# Editing a nanobody against PqqD

The target is coenzyme PQQ synthesis protein D (PqqD) from Actinomycetes: MPVRPVPGVKVTVSQNGRLQLFSTLTEKRFECNGVGTAIWIALRQHDGKTGAAATMLADLWRTDPDNTLADIEMWVDELTDAGLLHTES

The starting nanobody, numbered sequentially rather than by an antibody scheme: QWQLVESGGGLVQAGGSLRLSCTASGFTLKRYSAGWYRQTAGNEREWVAFISRRGTTHYADSVKGRFTISRDNAKNTVYLQMNSLKPEDTAVYYCAARRFVFDRPEIYWGQGTPVTVSS

Predicted complex (target, then binder):
Amino acid sequence: MPVRPVPGVKVTVSQNGRLQLFSTLTEKRFECNGVGTAIWIALRQHDGKTGAAATMLADLWRTDPDNTLADIEMWVDELTDAGLLHTES
Amino acid sequence: QWQLVESGGGLVQAGGSLRLSCTASGFTLKRYSAGWYRQTAGNEREWVAFISRRGTTHYADSVKGRFTISRDNAKNTVYLQMNSLKPEDTAVYYCAARRFVFDRPEIYWGQGTPVTVSS
């Protein structure tokens, strides 16, 4: 169940290294801080699979993997509610 | 005024059960993920359980199979059912409501409810 940008969403990384998502359909714009950008990069490296991204980030951050997965799921839920991401079925 | 209020703590013998409740006032818990944390004197606050807005649950290894987190959005309340309690579960238990707002973590804490498990 990989996580992907919704069709019509542009994904860029700004000069300061932060992820920016822009919907061409709704004109909604969202810029991530370092945590959100790291989550997205980990998702990209693991084909949008939140479990694998959580394992990677928990190891990097020295945090509990289940708690890290919970943080990633909250992030994905918020951007999904904003119409910027979706989970492929 | 935004607050979380825990209840249901107390003294219980090992092997017993308690049910903690955490009720939000001043905001709607439906939009938040929720969690339970616990803390003993002189130690960092330890994560125990988490429930997402969609009802997905996660547990610390030390409580898996014994504790169950649940939510009732209509009552603006989250619960922690604690079974097969052990003396090492003795702590002050805190409820938290969590979300990201534009990649900024928000966390609201309750005041805590003490749980003592006697041998």

Every structure and change in binding here comes from computation, not measurement.

## CDR3 near target N33

The first design makes the binder edits R53I and D103F. In CDR2, R53 contacts target D77 and forms a salt bridge with D81, while in CDR3, D103 lies against target F30 and C32 and hydrogen-bonds to N33. Against the parent sequence, here the starting nanobody, the pair likely loses on binding. No reliable pose emerges, but hydrophobic replacements plausibly forfeit the polar side-chain contacts.

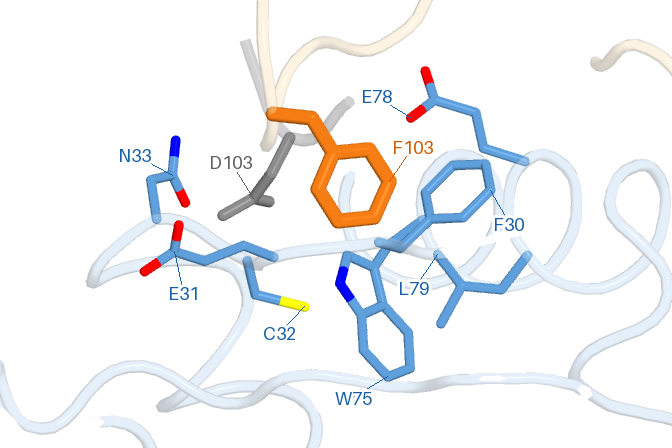
D103F near target F30, C32 and N33, with the old side chain gray, the new one orange and target residues blue. Each close-up shows one of several predicted models, with close polar atoms joined by dashes; only those that persist from model to model count as bonds in the text.

Next come F102M and D103H. Binder F102 only grazes target F30, beside the bonds from D103 to target N33. These edits are predicted to weaken affinity. The pose is uncertain, though the loss of D103, shared with the first design, may contribute.

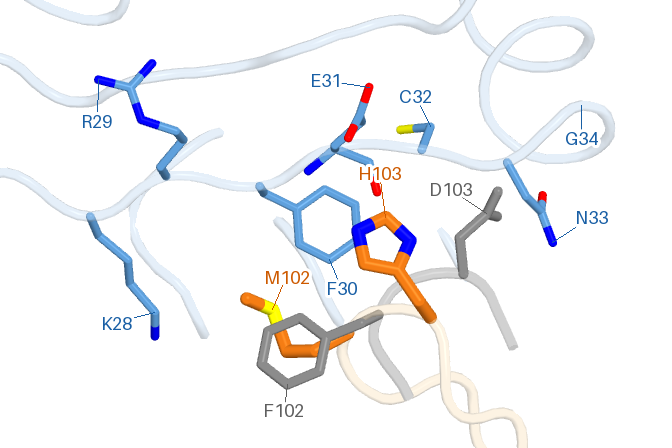
D103H and F102M, laid onto the earlier pose, near target F30, C32 and N33.

## CDR2 along the target helix

R53N and R54H replace the arginines paired with target D81 and D77, respectively. The variant's computed affinity decreases relative to the parent sequence, which stays unchanged. Its placement is unresolved, but removing positive charge opposite acidic residues is a likely cost.

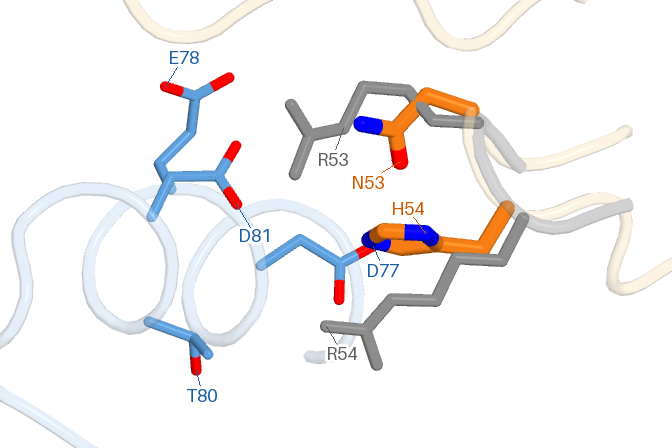
R53N and R54H, laid onto the earlier pose, near target D77 and D81.

F50R and S52L change a phenylalanine resting on target A70 and a serine with no steady partner. Upon these edits, the complex is predicted to form far more readily, and this design becomes the parent sequence.

R50 still touches target A70, and adds a hydrogen bond to N67 and a salt bridge with D71. L52 settles against target A70 and E73. Elsewhere, binder W47 gains a hydrogen bond to target N67, and R53 and R54 each now pair with both target D77 and D81, although R98 leaves target M74. Better charge matching and fuller packing probably help, but neither edit can be credited alone.

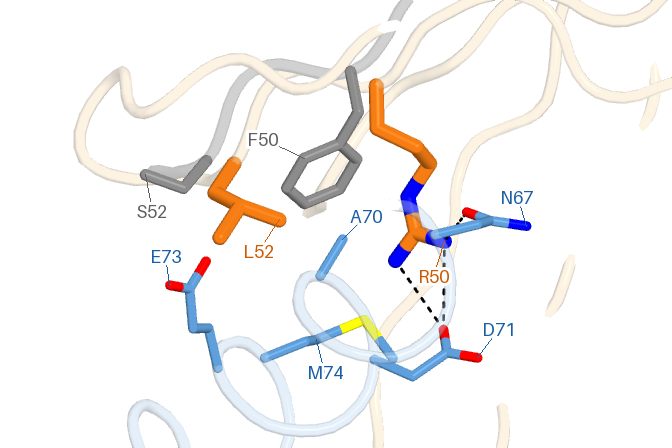
F50R and S52L beside target N67, A70, D71 and E73.

L52F alters the new contact with target A70 and E73, while R104K changes a CDR3 residue with no lasting contact. Swapping them in is expected to leave a much weaker binder. No dependable pose is available, but an aromatic ring may fit the helix less well than leucine.

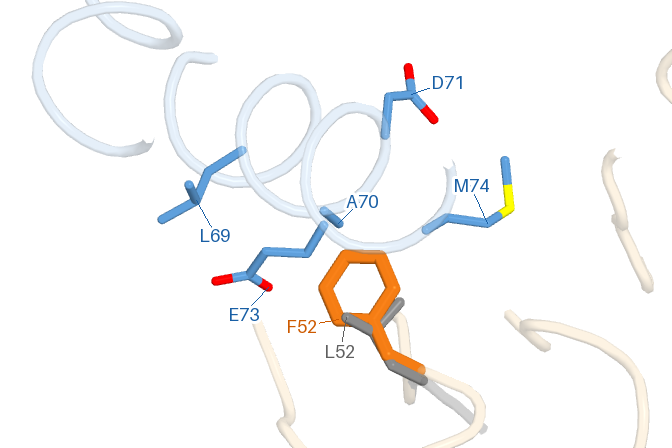
L52F, laid onto the earlier pose, beside target A70 and E73.

## CDR3 around target M74 and W75

F100R and V101L replace a ring lying on target M74, W75 and E78 and a valine with no steady contact. Introduced into the binder, they give a greatly improved predicted affinity, and both join F50R and S52L in the parent sequence.

R100 makes a backbone hydrogen bond to target E78. L101 nestles against target V35, D71 and M74, and its backbone bonds to N33 and E78. The unedited F102 now reaches target W75 and E78 and pairs backbone to backbone with N33. The loop appears to reseat itself, so the gain may belong to the whole arrangement more than to either side chain.

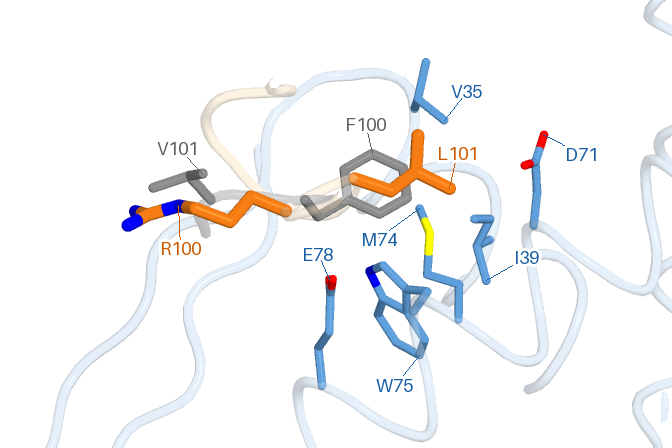
V101L and F100R near target V35, M74, W75 and E78, with the old binder laid onto the new pose.

## Opposite target D71, E73 and D77

R50F and L52Y change the arginine linked to target N67 and D71 and the leucine on target A70 and E73. Against the parent sequence, they likely lose heavily on binding. The geometry is uncertain, but phenylalanine cannot keep the salt bridge, and tyrosine may be too bulky at 52.

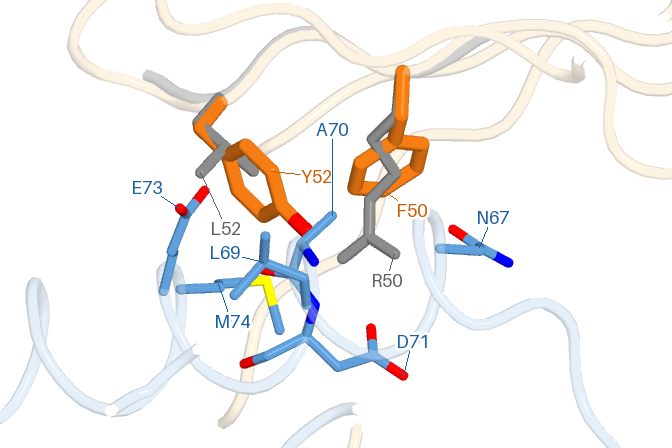
L52Y and R50F, laid onto the earlier pose, near target N67, A70, D71 and E73.

R53S replaces a salt-bridge partner of target D77 and D81, and R98N, in CDR3, replaces one of target D71. Together they sharply weaken modelled affinity. S53 only brushes target D77, N98 and R100 touch target M74, and L101 loses its hold on target N33, V35 and D71. Lost charge pairing and a loosened CDR3 could both contribute.

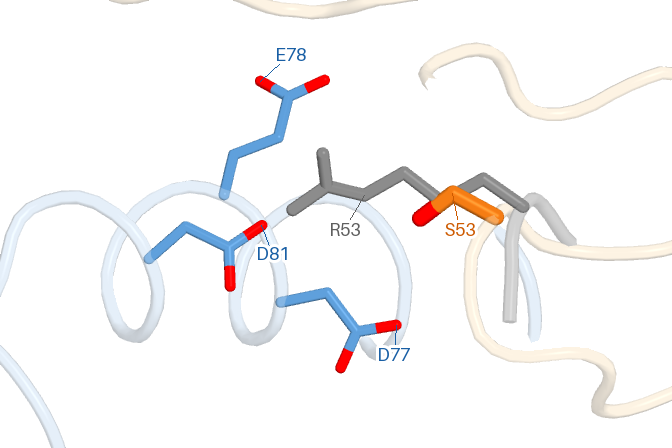
R53S beside target D77, E78 and D81.

H58A trims a CDR2 histidine that rests on target L69 and A70 and hydrogen-bonds to E73, while R98S replaces the arginine paired with target D71. This variant's predicted affinity falls far below that of the parent sequence. No clear pose results, though such short side chains probably cannot reach the old partners.

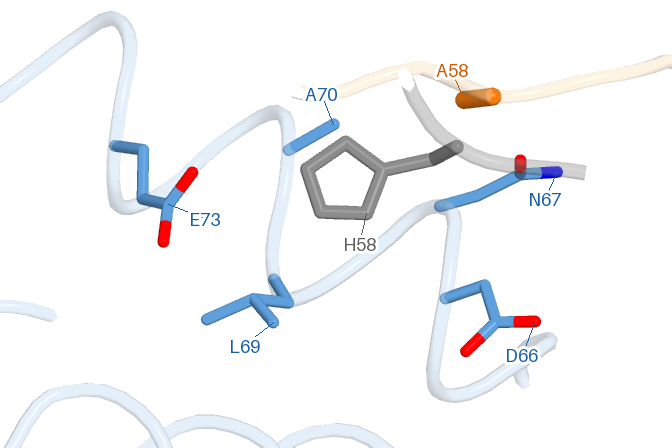
H58A near target L69, A70 and E73.

## The loops facing target V35, M74 and E78

S33G removes a CDR1 side chain touching target M74, and R100Y changes the residue whose backbone bonds to target E78. With these edits, the modelled complex forms far less readily. G33 hardly reaches target M74, and Y100 lies against target V35 without the E78 bond. Links from binder W47, R54 and L101 to target N67, D81 and N33, respectively, also disappear, suggesting a shift across the interface.

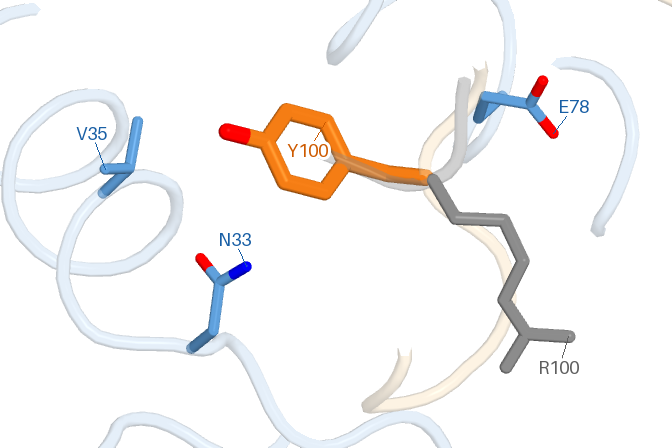
R100Y near target N33, V35 and E78.

R54H and L101M change the arginine bridging target D77 and D81 and the leucine seated on target V35, D71 and M74. The swap is expected to leave a weaker binder. H54 offers target D77 a hydrogen bond in place of the salt bridges. M101 trades target V35 for W75 and drops the E78 bond, while F102 loses target W75 and D103 its bond to target N33. Reduced charge and disturbed packing are both plausible causes.

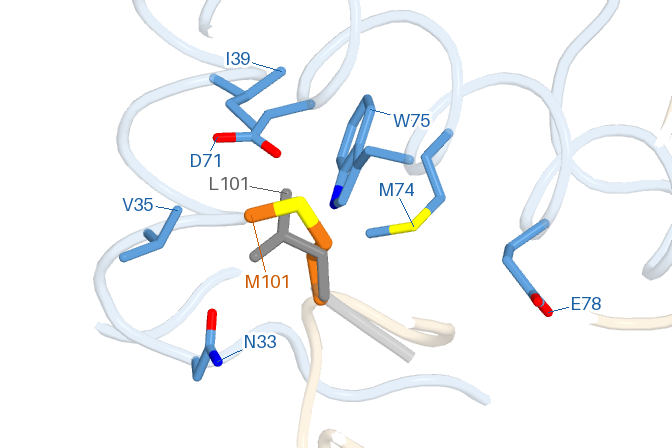
L101M among target V35, D71, M74 and W75.

R99Q changes an arginine that skims target M74 and E78, and L101N puts an amide in the leucine's place beside target V35. Introduced together, they severely compromise computed affinity. Q99 skims only target M74, N101 has no stable contact, and R100 loses its bond to target E78. A polar side chain probably suits this largely hydrophobic patch poorly.

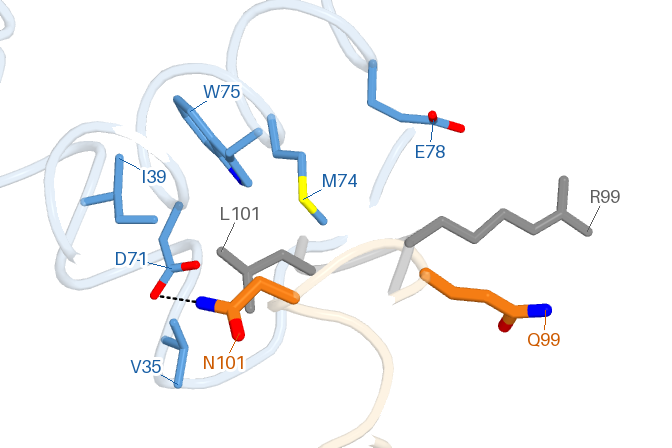
L101N and R99Q near target V35, M74 and E78.

R50Y and L101K alter residues that both touch target D71, by a salt bridge and by packing, respectively. Compared with the parent sequence, the design likely loses on binding by a wide margin. Without a trustworthy pose, one can only infer that tyrosine sacrifices the charge pair and that lysine is costly to bury.

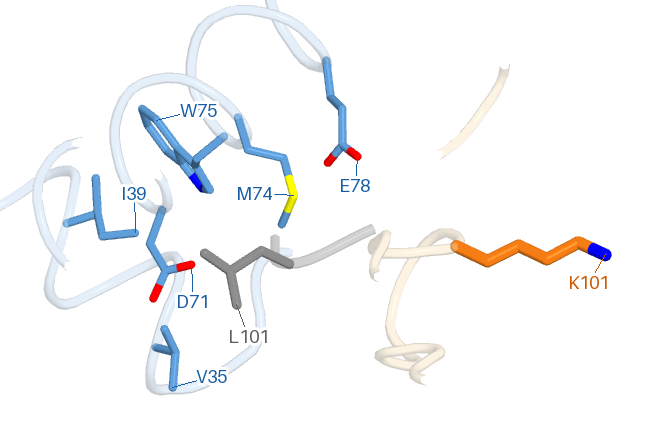
L101K, laid onto the earlier pose, near target V35, D71 and M74.

R99I changes the arginine lightly touching target M74 and E78, and F102M replaces the ring set against target F30, W75, E78 and L79. These edits are predicted to weaken affinity greatly. I99 grazes target M74, and M102 keeps the ring's neighbours but not the backbone bond to target N33. The backbone bonds from R100 and L101 to target E78 also vanish. Perhaps the rigid ring, the arginine or both help hold the loop in position.

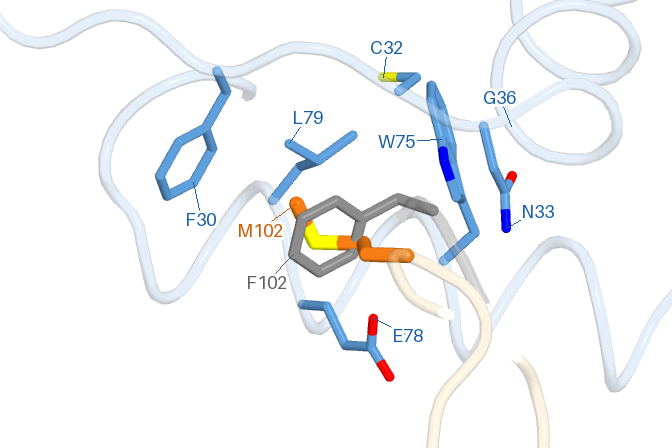
F102M among target F30, N33, W75, E78 and L79.

R98H and D103Y change the arginine paired with target D71 and the aspartate whose backbone bonds to target N33. The variant's computed affinity drops steeply from that of the parent sequence. H98 rests on target M74, and Y103 only brushes target E31 and N33. R99 gains a salt bridge with target E78, but binder S33, R100 and L101 lose their respective links to target M74, E78 and V35. The new bridge apparently cannot repay those losses.

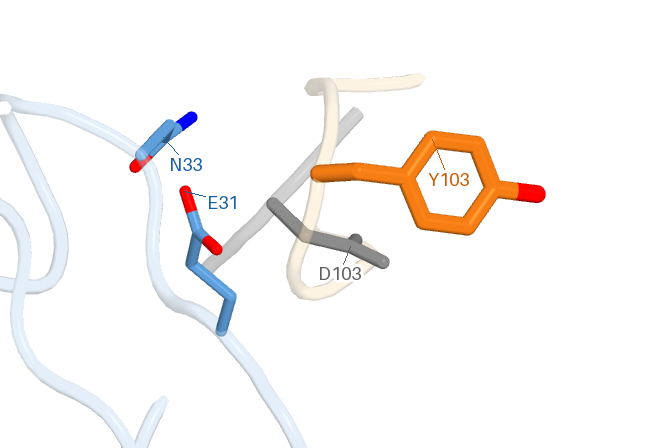
D103Y beside target E31 and N33.

## Along the target helix from L69 to E78

L52W and L101K replace the leucines lying on target A70 and E73 and on target V35, D71 and M74. Upon these edits, the complex is expected to form much less readily. Its structure is unresolved, although excess bulk at 52 and buried charge at 101 would fit the earlier designs.

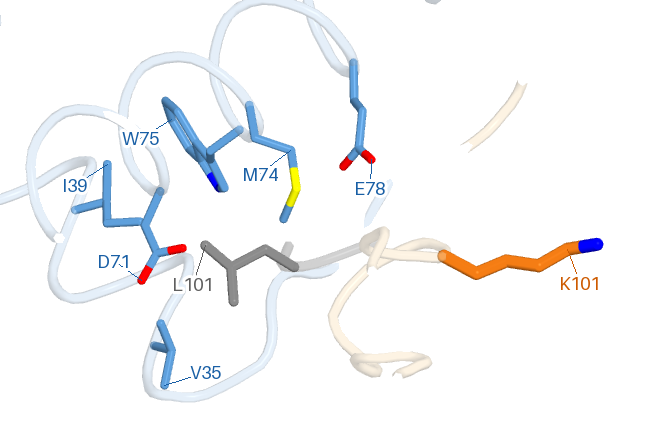
L101K, laid onto the earlier pose, near target V35, I39 and M74.

R98H and R99K change the salt-bridge partner of target D71 and its neighbour, which grazes target M74 and E78. Swapping them in is predicted to give a far weaker binder. H98 again lies on target M74, and K99 finds no steady partner. R100 gains a salt bridge with target E78, but the backbone bonds to that residue disappear, and L101 leaves target V35. R98 may help position the loop, though it is never edited alone.

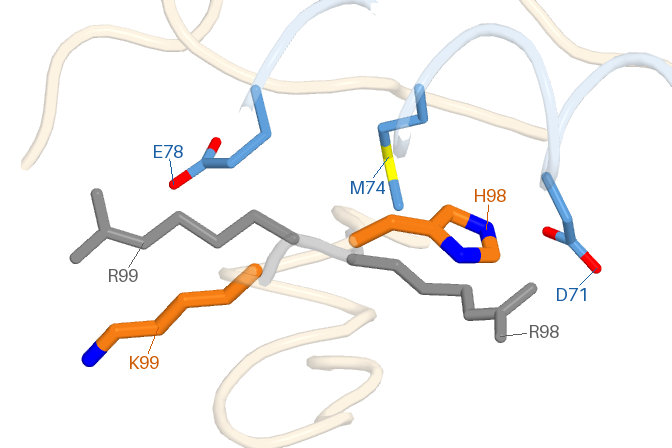
R98H and R99K near target D71, M74 and E78.

L52F and L101K put a ring at the contact with target A70 and E73 and a lysine at the contact with target V35, D71 and M74. In the binder, they give a badly compromised predicted affinity. There is no reliable pose to explain this, and each edit has already appeared in a design predicted to lose.

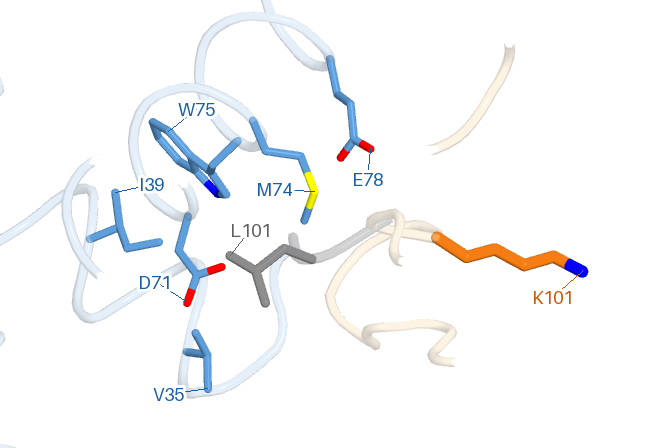
L101K, laid onto the earlier pose, near target V35, M74 and W75.

S33G and H58Q change the serine touching target M74 and the histidine contacting target L69, A70 and E73. Against the parent sequence, this pair likely loses substantially on binding. The new contacts cannot be assigned, but glycine may loosen CDR1, and glutamine may not reproduce the ring's packing.

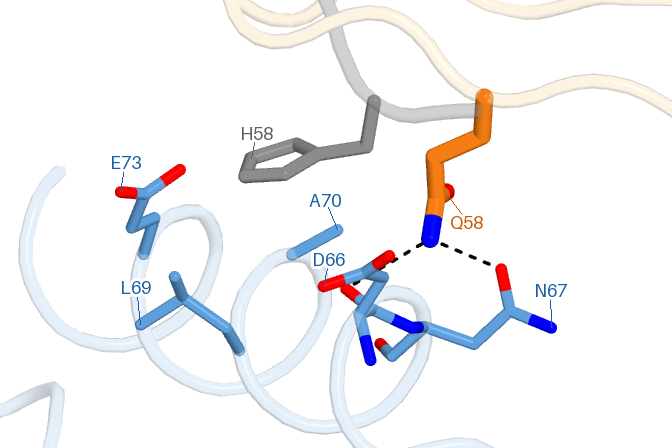
H58Q near target L69, A70 and E73.

## The whole interface

The best design carries F50R, S52L, F100R and V101L, has a confidently modelled interface, and is predicted to bind far better than the start: QWQLVESGGGLVQAGGSLRLSCTASGFTLKRYSAGWYRQTAGNEREWVARILRRGTTHYADSVKGRFTISRDNAKNTVYLQMNSLKPEDTAVYYCAARRRLFDRPEIYWGQGTPVTVSS

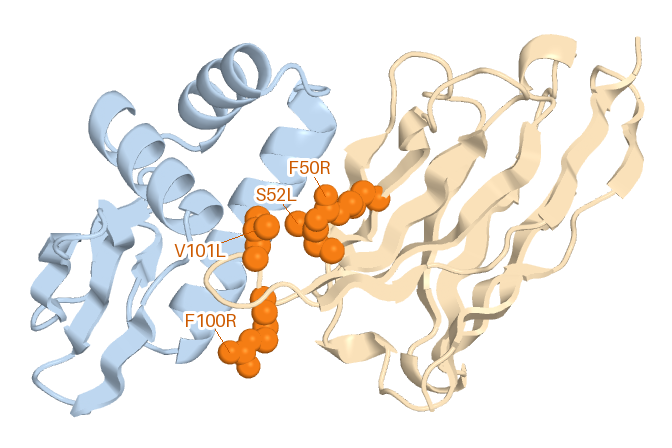
The final complex, with the target pale blue, the binder pale orange and the side chains changed by F50R, S52L, F100R and V101L as orange spheres.

The predictions favor positive charge along this target's acidic helix: binder arginines at 50 and 98 for target D71, and at 53 and 54 for target D77 and D81. Binder H58 and S33 add contacts with target E73 and M74, while framework W47 and K64 meet target N67 and D66.

They also favor hydrophobic side chains of the appropriate shape: leucine at 52 against target A70 and E73, leucine at 101 against target V35 and M74, and phenylalanine at 102 against target F30, W75 and L79. With arginine at 100 and aspartate at 103, CDR3 presents its backbone to target N33 and E78.

Because the edits come in pairs, each single-position preference is an inference. With that caution, the predictions argue against removing the salt-bridging arginines, placing aromatic rings at 50 or 52, putting polar or charged residues at 101, or giving up CDR3's backbone hydrogen bonds, even in exchange for a new salt bridge.